# Substitutions in a nanobody against bacterial translation initiation factor IF-1

A protein surface that mixes charged groups, amides and exposed hydrocarbon poses a chemical problem: a binder has to cover the greasy parts while replacing the hydrogen bonds that the polar parts would otherwise make with water. A nanobody (VHH) faced such a surface on its target, bacterial translation initiation factor IF-1.

Target sequence: MEKLTYYQEITFNGKKQKRKKEEVIKMTGKVTKMHSTKNYDVLLENDQEIKAYISGKMSLHNIKLIPGDMVDVEISPFNLTLGRIVFRHK

Starting nanobody sequence: EVQLVESGGGLVQPGGSLTLSCAASGFTFSRNFIAWYRQAPGKKRELVAFISSRGETYYMDSVKGRFTISRDNAKNSVYLQMNSLRAEDTAVYYCAAPGRRPGTMSWGQGTLVTVSS

Backbone model:
């Protein structure tokens, strides 16, 4: 089981920065549907299907996913039916 | 209609125990996760525990070892056994499940737990 992680914005020395909080559930899953180049349905390893969006880093590298691709997903502790795709497995 | 009804909240002393219940209807209970969240005054709602359709459980670190989530598919119910309660556990506790629209959550009305000496 993976540790929960999320980000919280804080102010330090008059500048805003993100502070990592470890409250995000990390799971692997299989892409089941593409709604757009950024939005997908993913079937997680626990058999739950969620909506997931591609991370900004993956989008900057023009990563495109197709049904059947295996991915790592960060699941929101605020809505367990939503996630962020952060990695595509080969 | 997804409906979630929490019960079992109340006033307890530190170190005490409570069992919360959530009765669910309006969806295929056995094929969906159910979660408990809580919200203390002035704070964001936070995940406390969830149980998957397969019975896999997750707990936030501050409750691990003290709280136990369980489900009874025959009764369409989820429970949260809370032991060794502390003042910081004071919050409104909500049961949550997937909503009808993809990517949405359904919530109960909440049950208040107050831990005070």
């Amino acid at each position: 089981m993976e540790k929960l992680t999320y980000y919280q914005e804080i102010t330090f020395n008059g500048k805003k920065q993100k502070r990592k909080k470890e409250e995000v559930i990390k799971m692997t899953g299989k892409v089941t549907k593409m709604h757009s180049t950024k939005n997908y349905d993913v079937l997680l390893e626990n058999d739950q299907e969620i909506k997931a969006y591609i991370s900004g880093k993956m989008s900057l590298h023009n990563i495109k996913l197709i049904p059947g691709d295996m991915v790592d997903v960060e699941i929101s502790p605020f809505n367990l039916t939503l996630g962020r795709i952060v990695f595509r497995h080969k | 209609e997804v409906q979630l009804v929490e019960s079992g909240g109340g006033l307890v002393q530190p170190g005490g125990s409570l069992t919360l219940s959530c009765a669910a209807s309006g969806f295929t209970f056995s094929r969906n996760f159910i979660a408990w969240y809580r919200q203390a005054p002035g704070k964001k709602r936070e995940l406390v525990a969830f149980i998957s359709s397969r019975g896999e459980t997750y707990y936030m670190d501050s409750v691990k070892g003290r709280f136990t989530i369980s489900r009874d598919n025959a009764k369409n119910s989820v429970y949260l056994q809370m032991n060794s309660l502390r003042a910081e556990d004071t919050a409104v506790y909500y049961c949550a499940a997937p909503g009808r629209r993809p990517g949405t959550m359904s919530w109960g009305q909440g049950t208040l737990v107050t831990v005070s000496s």

Every structure and binding effect described here was computed, and none was measured. Each mutant was compared with the parent sequence, meaning the best design up to that point. All substitutions were in the binder, whose variable loops are called CDR1, CDR2 and CDR3.

(1) The prediction for p.Ser53Met, in CDR2, was affinity-neutral. The nanobody could not be placed reliably on the target with either the small hydroxyl or the longer thioether, so there were no contacts to interpret. The starting design remained the parent sequence.

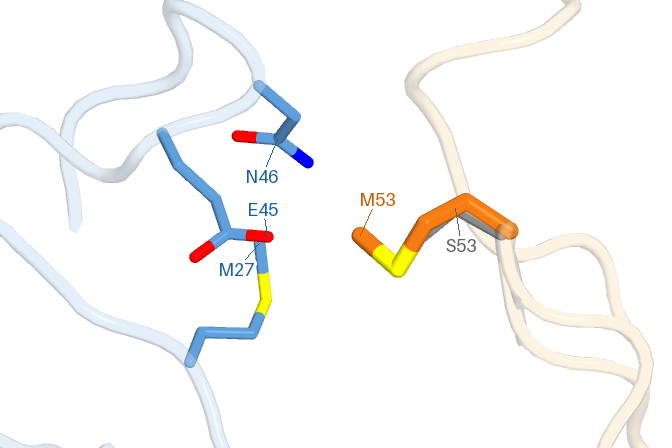
The p.Ser53Met site near target Met27, Glu45 and Asn46, with the old binder overlaid on the new pose, the old side chain gray, the new one orange and target residues blue. Here and below, any dashes link polar atoms that lie close in one sampled model; the text follows the consensus of the predictions, so the two can differ.

(2) Relative to the parent sequence, p.Ser52Asp in CDR2 was likely to be highly beneficial for binding. The previously uncertain complex now had a defined arrangement, in which Asp52 lay against target Asn46 and hydrogen-bonded to it. A carboxylate is a good acceptor for an amide's hydrogens, which may have helped to anchor the loop. This mutant became the parent sequence.

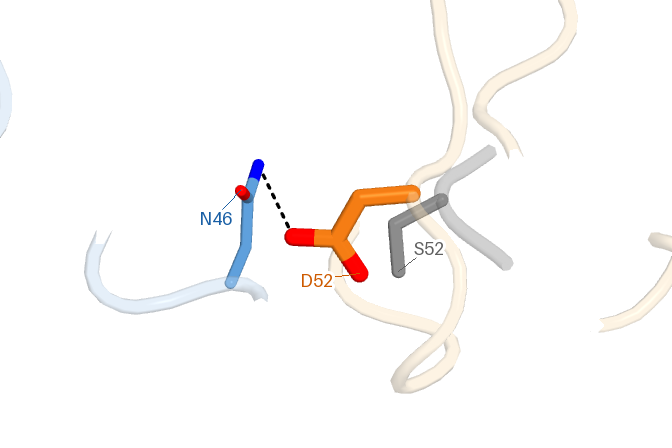
The p.Ser52Asp site beside target Asn46.

(3) The mutant carrying p.Asn32Gln and p.Phe33His, both in CDR1, had greatly diminished predicted binding. Asn32 had hydrogen-bonded to target Gln48, whereas the longer glutamine found no lasting partner. Phe33 had bonded to Gln48 through its backbone and rested against target Gln48, Leu80 and Thr81; histidine engaged only Gln48. Either the missing bond or the reduced nonpolar cover could have been responsible.

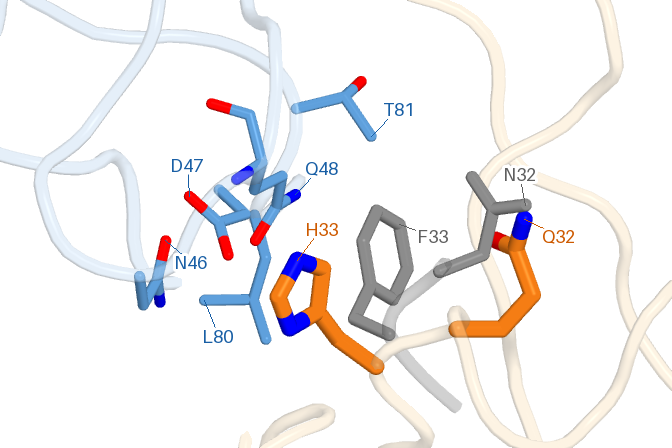
The p.Asn32Gln and p.Phe33His sites with target Gln48, Leu80 and Thr81.

(4) It seemed from the modelling that p.Asn32Gln with p.Met105Asn, in CDR1 and CDR3, left affinity much lower. Gln32 only grazed target Gln48, losing the hydrogen bond, while Asn105 replaced methionine's packing against target Asn79 with a hydrogen bond. Gln32 was common to this mutant and the last, making it a suspect, though neither isolated it.

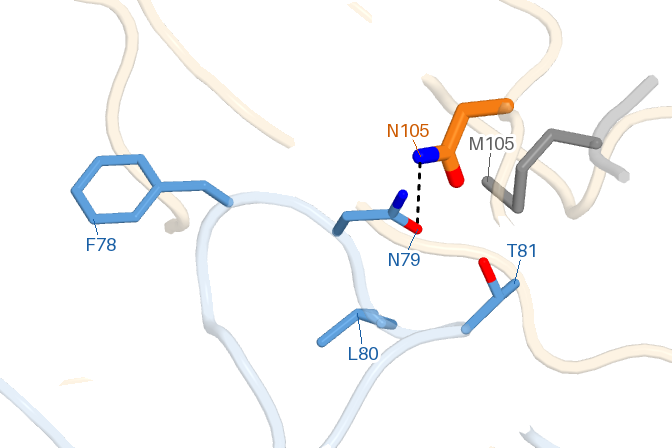
The p.Met105Asn site with target Phe78, Asn79, Leu80 and Thr81.

(5) The binder was modified through p.Tyr59Leu in CDR2, and its computed affinity held roughly steady. Neither the aromatic residue nor its aliphatic replacement made persistent contact with the target, consistent with the indifference. Tyrosine stayed in the parent sequence.

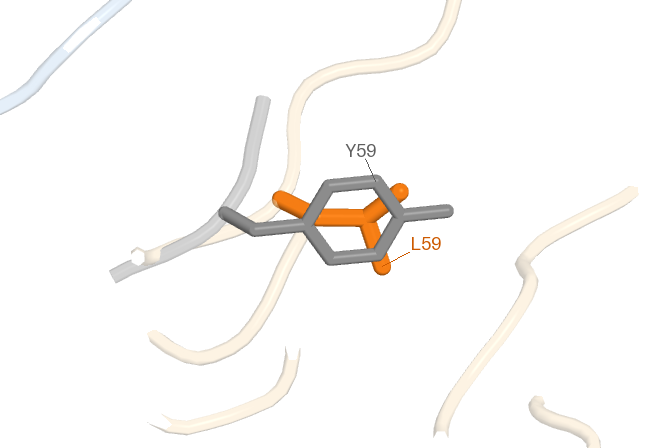
The p.Tyr59Leu site, with no target residue near enough to draw.

(6) With p.Gly103Thr made in CDR3, binding was likely to be poorer. Threonine kept glycine's backbone hydrogen bonds to target Asn79 and Thr81 and added contact with target Lys51. However, binder Pro98 lost its packing against Thr81, and binder Thr104 its backbone bond to that residue. Accommodating a branched side chain apparently cost the surrounding loop more than the new contact repaid.

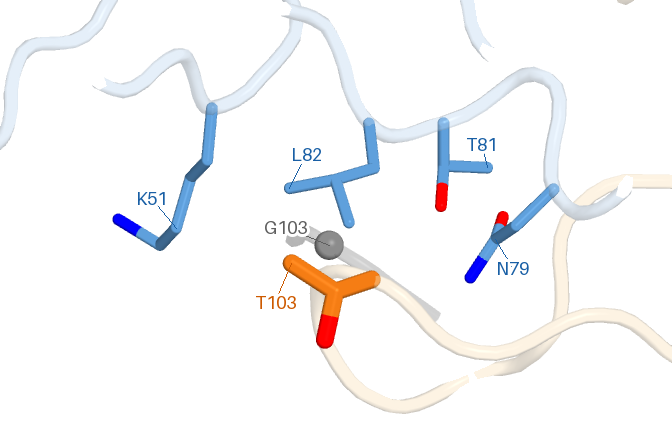
The p.Gly103Thr site with target Lys51, Asn79, Thr81 and Leu82.

(7) For p.Thr104Leu in CDR3, the computed annotation was affinity-neutral. Both residues bonded to target Thr81 through the backbone, which probably explained why the side chain could change. Framework Tyr37 of the binder gained contact with target Phe78, without evident benefit, and the substitution was not kept.

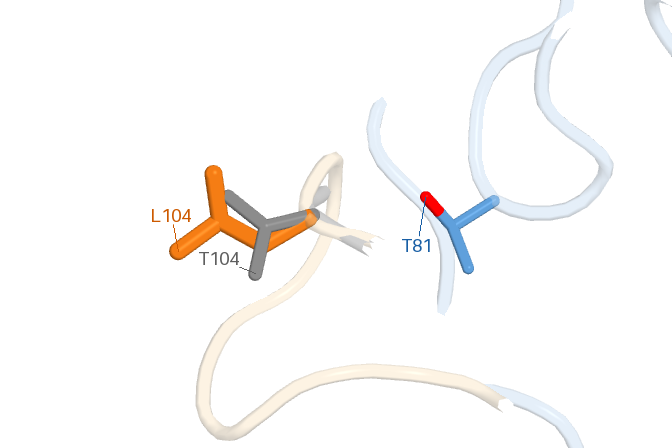
The p.Thr104Leu site by target Thr81, with the old binder overlaid on the new pose.

(8) Together, p.Phe33Asn and p.Gly103Thr were predicted to be detrimental to binding. Asn33 hydrogen-bonded to target Asn46 and Gln48 but gave up the ring's packing. Thr103 kept the backbone bonds and met target Lys51 and Leu82. Elsewhere, binder Met60 and Met105 gained contacts, while binder Leu47, Pro102 and Thr104 lost theirs with target Leu80, Lys51 and Thr81, respectively. Since Thr103 alone had been unfavorable, the share due to Asn33 was unclear.

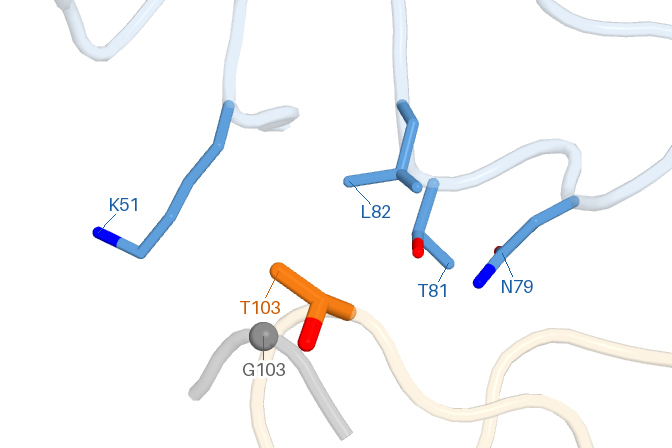
The p.Gly103Thr site in the double mutant, with target Lys51, Asn79, Thr81 and Leu82.

(9) In the mutant combining p.Phe33Asn with CDR2 p.Arg54Lys, modelled binding was sharply diminished. In the parent sequence, Arg54 had bonded to the backbone of target Glu45, leaned against Asn46 and formed a salt bridge with Asp47. With both it and the Phe33 ring replaced, no dependable complex emerged, so the loss could not be traced to particular contacts.

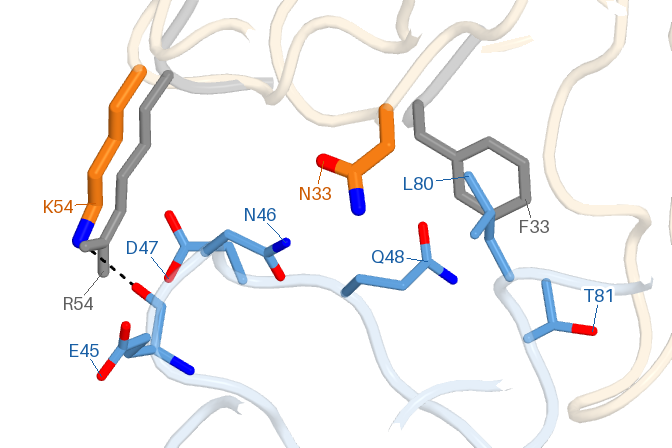
The p.Phe33Asn and p.Arg54Lys sites with target Glu45 to Gln48, Leu80 and Thr81.

(10) It appeared that p.Asn32Leu with p.Gly103Leu left predicted affinity far lower. The mutant's position on the target was unresolved. Leucine has no side-chain group to bond with target Gln48 as Asn32 had, and at position 103 it might have strained the loop beside target Asn79 and Thr81, but both explanations were conjecture.

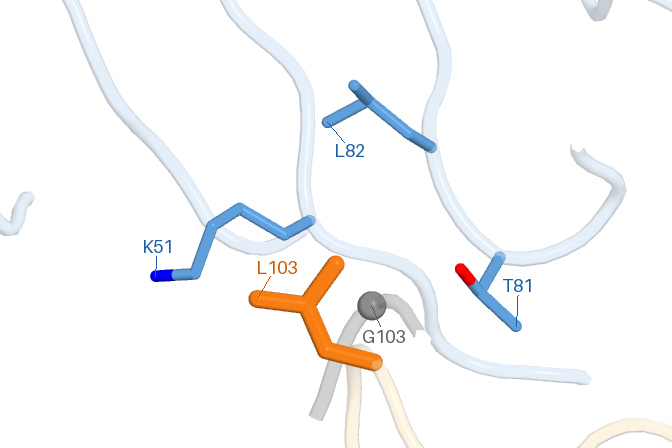
The p.Gly103Leu site with target Lys51, Thr81 and Leu82.

(11) Through p.Gly103Glu the binder acquired an acidic side chain, and its expected affinity fell. Glutamate lay against target Lys51 and Leu82 without forming a salt bridge. Its backbone still bonded to target Asn79 but no longer to Thr81, and binder Ser53 lost its bond to the backbone of target Asn46. As with threonine, added packing seemed to come at the expense of existing hydrogen bonds.

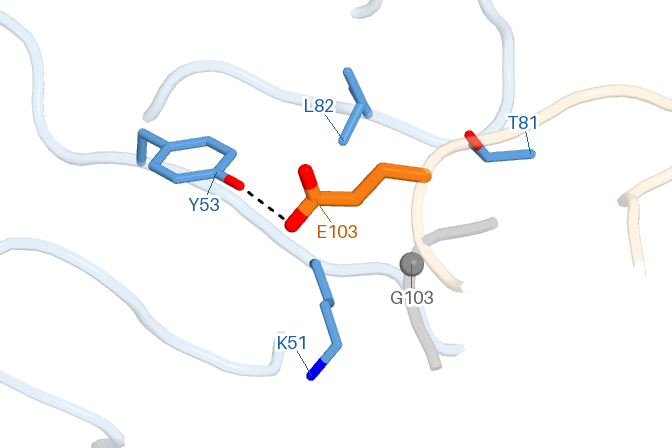
The p.Gly103Glu site with target Lys51, Tyr53, Thr81 and Leu82.

(12) When p.Thr28Ile in CDR1 and p.Phe50Met in CDR2 were made, binding was predicted to be better. Position 28 had no regular target partner before or after. Phe50 had contacted target Ile25, Met27 and Leu80, whereas methionine kept only Leu80. Binder Met105 also reached Leu80, and binder Leu47 left target Pro77. Flexible methionine may have eased the fit, but the contacts did not clearly explain the gain or apportion it. Both substitutions entered the parent sequence.

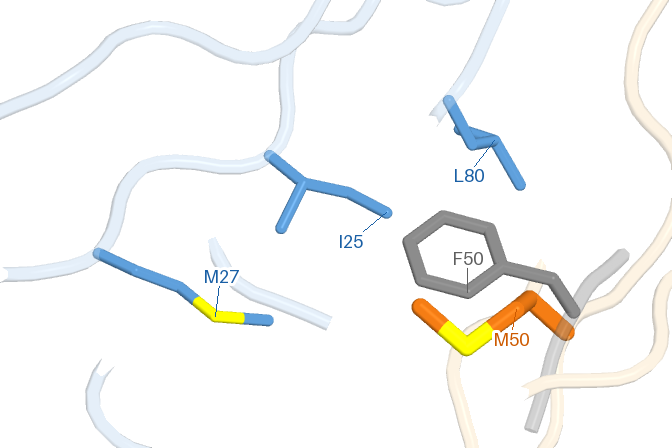
The p.Phe50Met site with target Ile25, Met27 and Leu80.

(13) On its own, p.Arg54Lys was computed to be affinity-neutral. In this parent sequence, arginine lay against target Glu45 and Asn46 and formed its salt bridge with Glu45. Lysine stayed against Asn46, bonded to the Glu45 backbone and paired with target Asp47. One charge pairing apparently stood in for another, and the parent sequence was unchanged.

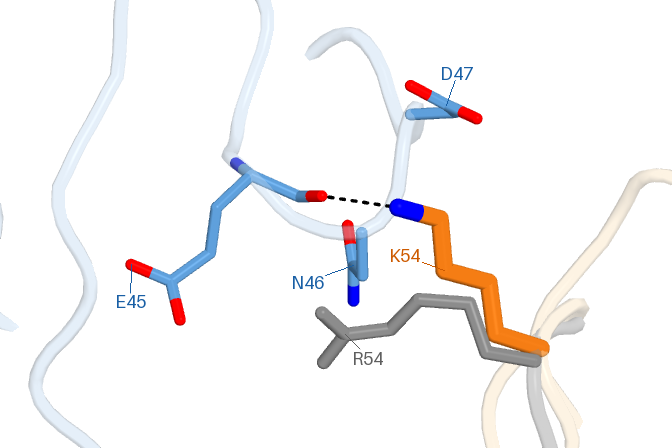
The p.Arg54Lys site with target Glu45, Asn46 and Asp47.

(14) The pair p.Met50Tyr and p.Pro102Trp, in CDR2 and CDR3, was expected to be severely detrimental to binding. Met50 had rested on target Leu80, and Pro102 had just brushed target Lys51; the mutant had no trustworthy placement. Either large ring might have crowded the interface, or removing proline might have loosened CDR3.

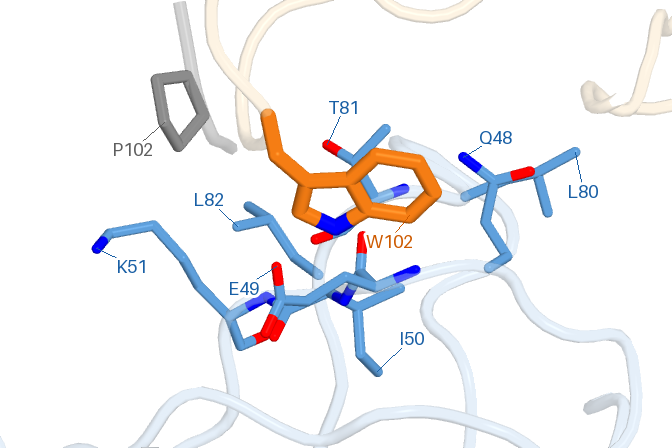
The p.Pro102Trp site overlaid on the earlier pose, near target Gln48, Lys51, Thr81 and Leu82.

(15) The mutant with CDR1 p.Ala35Leu and CDR3 p.Gly103Asn showed heavily diminished binding in the prediction. Ala35 had sat at the very edge of contact with target Leu80, and Gly103 had bonded to target Asn79 and Thr81. Enlarging both left the docking uncertain, perhaps because there was too little room against this target loop.

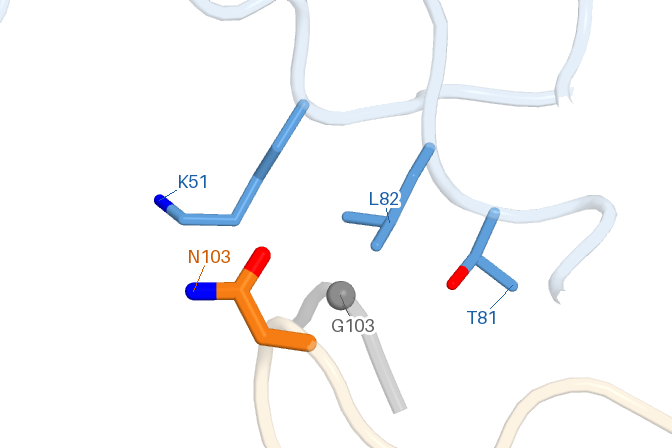
The p.Gly103Asn site overlaid on the earlier pose, near target Lys51, Thr81 and Leu82.

(16) It seemed that p.Phe33Asn with p.Gly103Asp left computed affinity much lower. The nanobody sat differently on the target. Asn33 touched target Leu80 but not Gln48 or Thr81, while Asp103 formed a salt bridge with target Lys51 and lacked glycine's backbone bonds. An attractive charge pair evidently did not compensate for the lost arrangement.

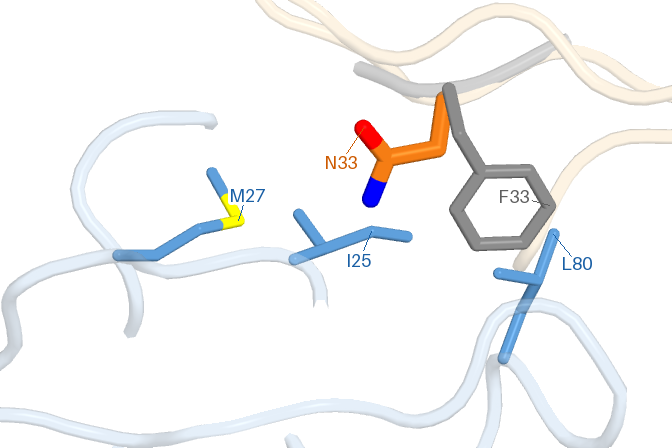
The p.Phe33Asn site near target Ile25, Met27 and Leu80, with the old binder overlaid on the new pose.

(17) The binder was altered through p.Phe33His and p.Gly103Tyr, and its predicted affinity fell steeply. No reliable binding geometry remained to inspect. Both original residues had engaged target Thr81, so a more polar ring at one position and new bulk at the other may have disturbed the same patch.

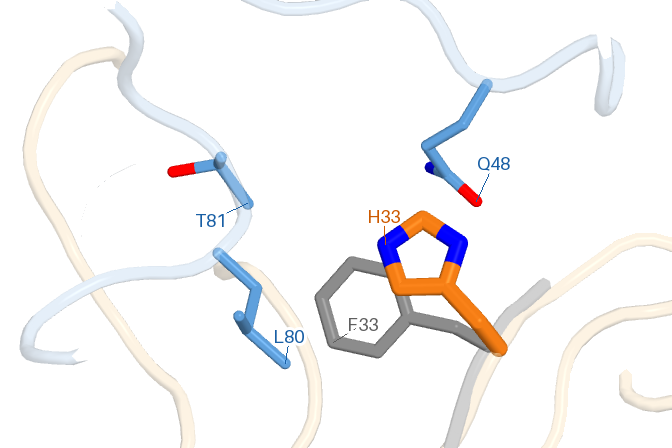
The p.Phe33His site overlaid on the earlier pose, near target Gln48, Leu80 and Thr81.

(18) With p.Ser53Pro and p.Arg54Lys made, modelled binding was far poorer. Ser53 had hydrogen-bonded to the backbone of target Asn46, whereas proline only skimmed Asn46 and Gln48. Lys54 contacted target Glu45 and Asn46 without a salt bridge. Binder Leu47 regained target Pro77, and binder Met105 lost target Leu80. Because lysine alone had been neutral, the likelier cause was proline, which restricts the backbone and cannot donate a hydrogen bond.

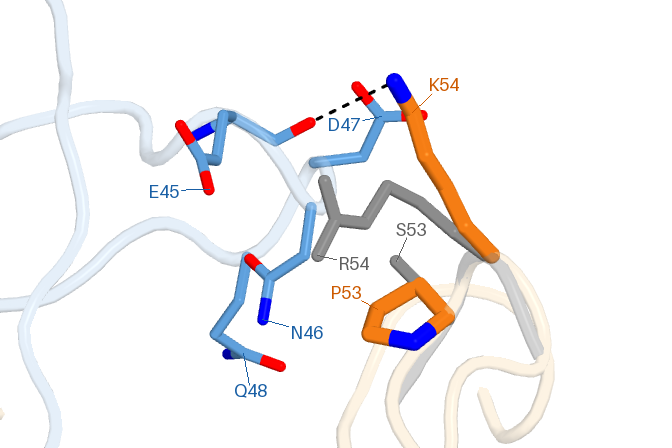
The p.Ser53Pro and p.Arg54Lys sites near target Glu45 to Gln48, with the old binder overlaid on the new pose.

(19) The prediction for p.Arg54Lys with p.Tyr59Leu was affinity-enhancing. Lys54 again exchanged a salt bridge to target Glu45 for one to Asp47, while bonding to the Glu45 backbone. Tyr59 had scarcely reached target Glu23, whereas Leu59 bonded through its backbone to target Lys3. Binder Met60 gained contact with Glu23, although binder Lys64 approached the like-charged Lys3 and binder Met105 left target Leu80. Each substitution had been neutral alone, p.Tyr59Leu in an earlier parent sequence, so the benefit may have depended on their combination or on the background. Both were carried forward.

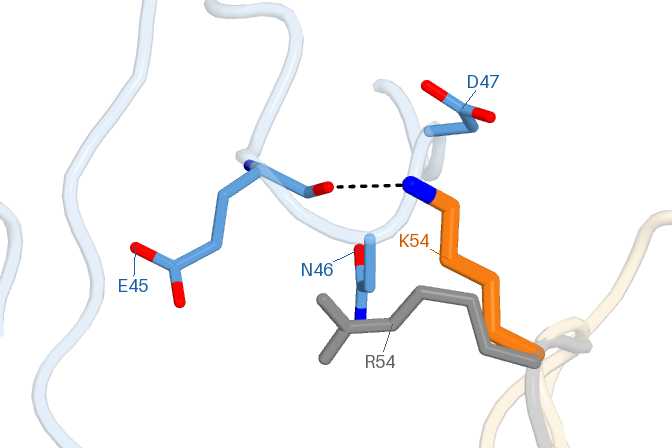
The p.Arg54Lys site in the double mutant, with target Glu45, Asn46 and Asp47.

This last mutant was the best design overall, carrying p.Thr28Ile, p.Phe50Met, p.Ser52Asp, p.Arg54Lys and p.Tyr59Leu. Its predicted binding was far better than that of the starting design, and its interface was modelled with moderate confidence.

Final nanobody sequence: EVQLVESGGGLVQPGGSLTLSCAASGFIFSRNFIAWYRQAPGKKRELVAMIDSKGETYLMDSVKGRFTISRDNAKNSVYLQMNSLRAEDTAVYYCAAPGRRPGTMSWGQGTLVTVSS

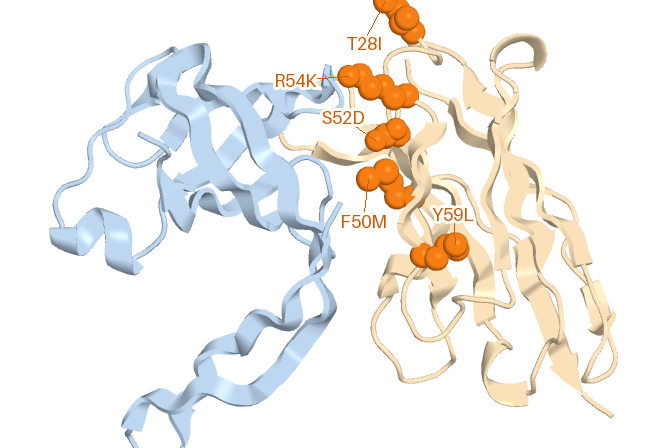
The whole final complex, with the target pale blue, the binder pale orange and side chains that differ from the start as orange spheres.

The predictions favored a polar CDR2 against target Glu45, Asn46 and Asp47: aspartate at binder position 52, the only substitution to help by itself, a hydrogen-bonding serine at 53, and a positive side chain at 54. In CDR1, they favored keeping Asn32 against target Gln48 and Phe33 across target Gln48, Leu80 and Thr81, although neither was changed in isolation. Binder Leu47 and Met50 gave Leu80 further nonpolar cover. Farther along, binder Tyr58 covered target Met1, Ile25 and Met27, while the binder's Leu59 backbone and acidic Asp61 engaged target Lys3; Leu47, Tyr58 and Asp61 were never varied.

In CDR3, the predictions favored backbone hydrogen bonds to target Asn79 and Thr81, with glycine at binder position 103 and either threonine or leucine at 104. They disfavored every mutant with a side chain at 103 and, on the weaker evidence of paired substitutions, proline at 53 and the bulkier residues tried at 35, 50 and 102. New side-chain contacts generally looked like a poor trade when they displaced the existing backbone bonds.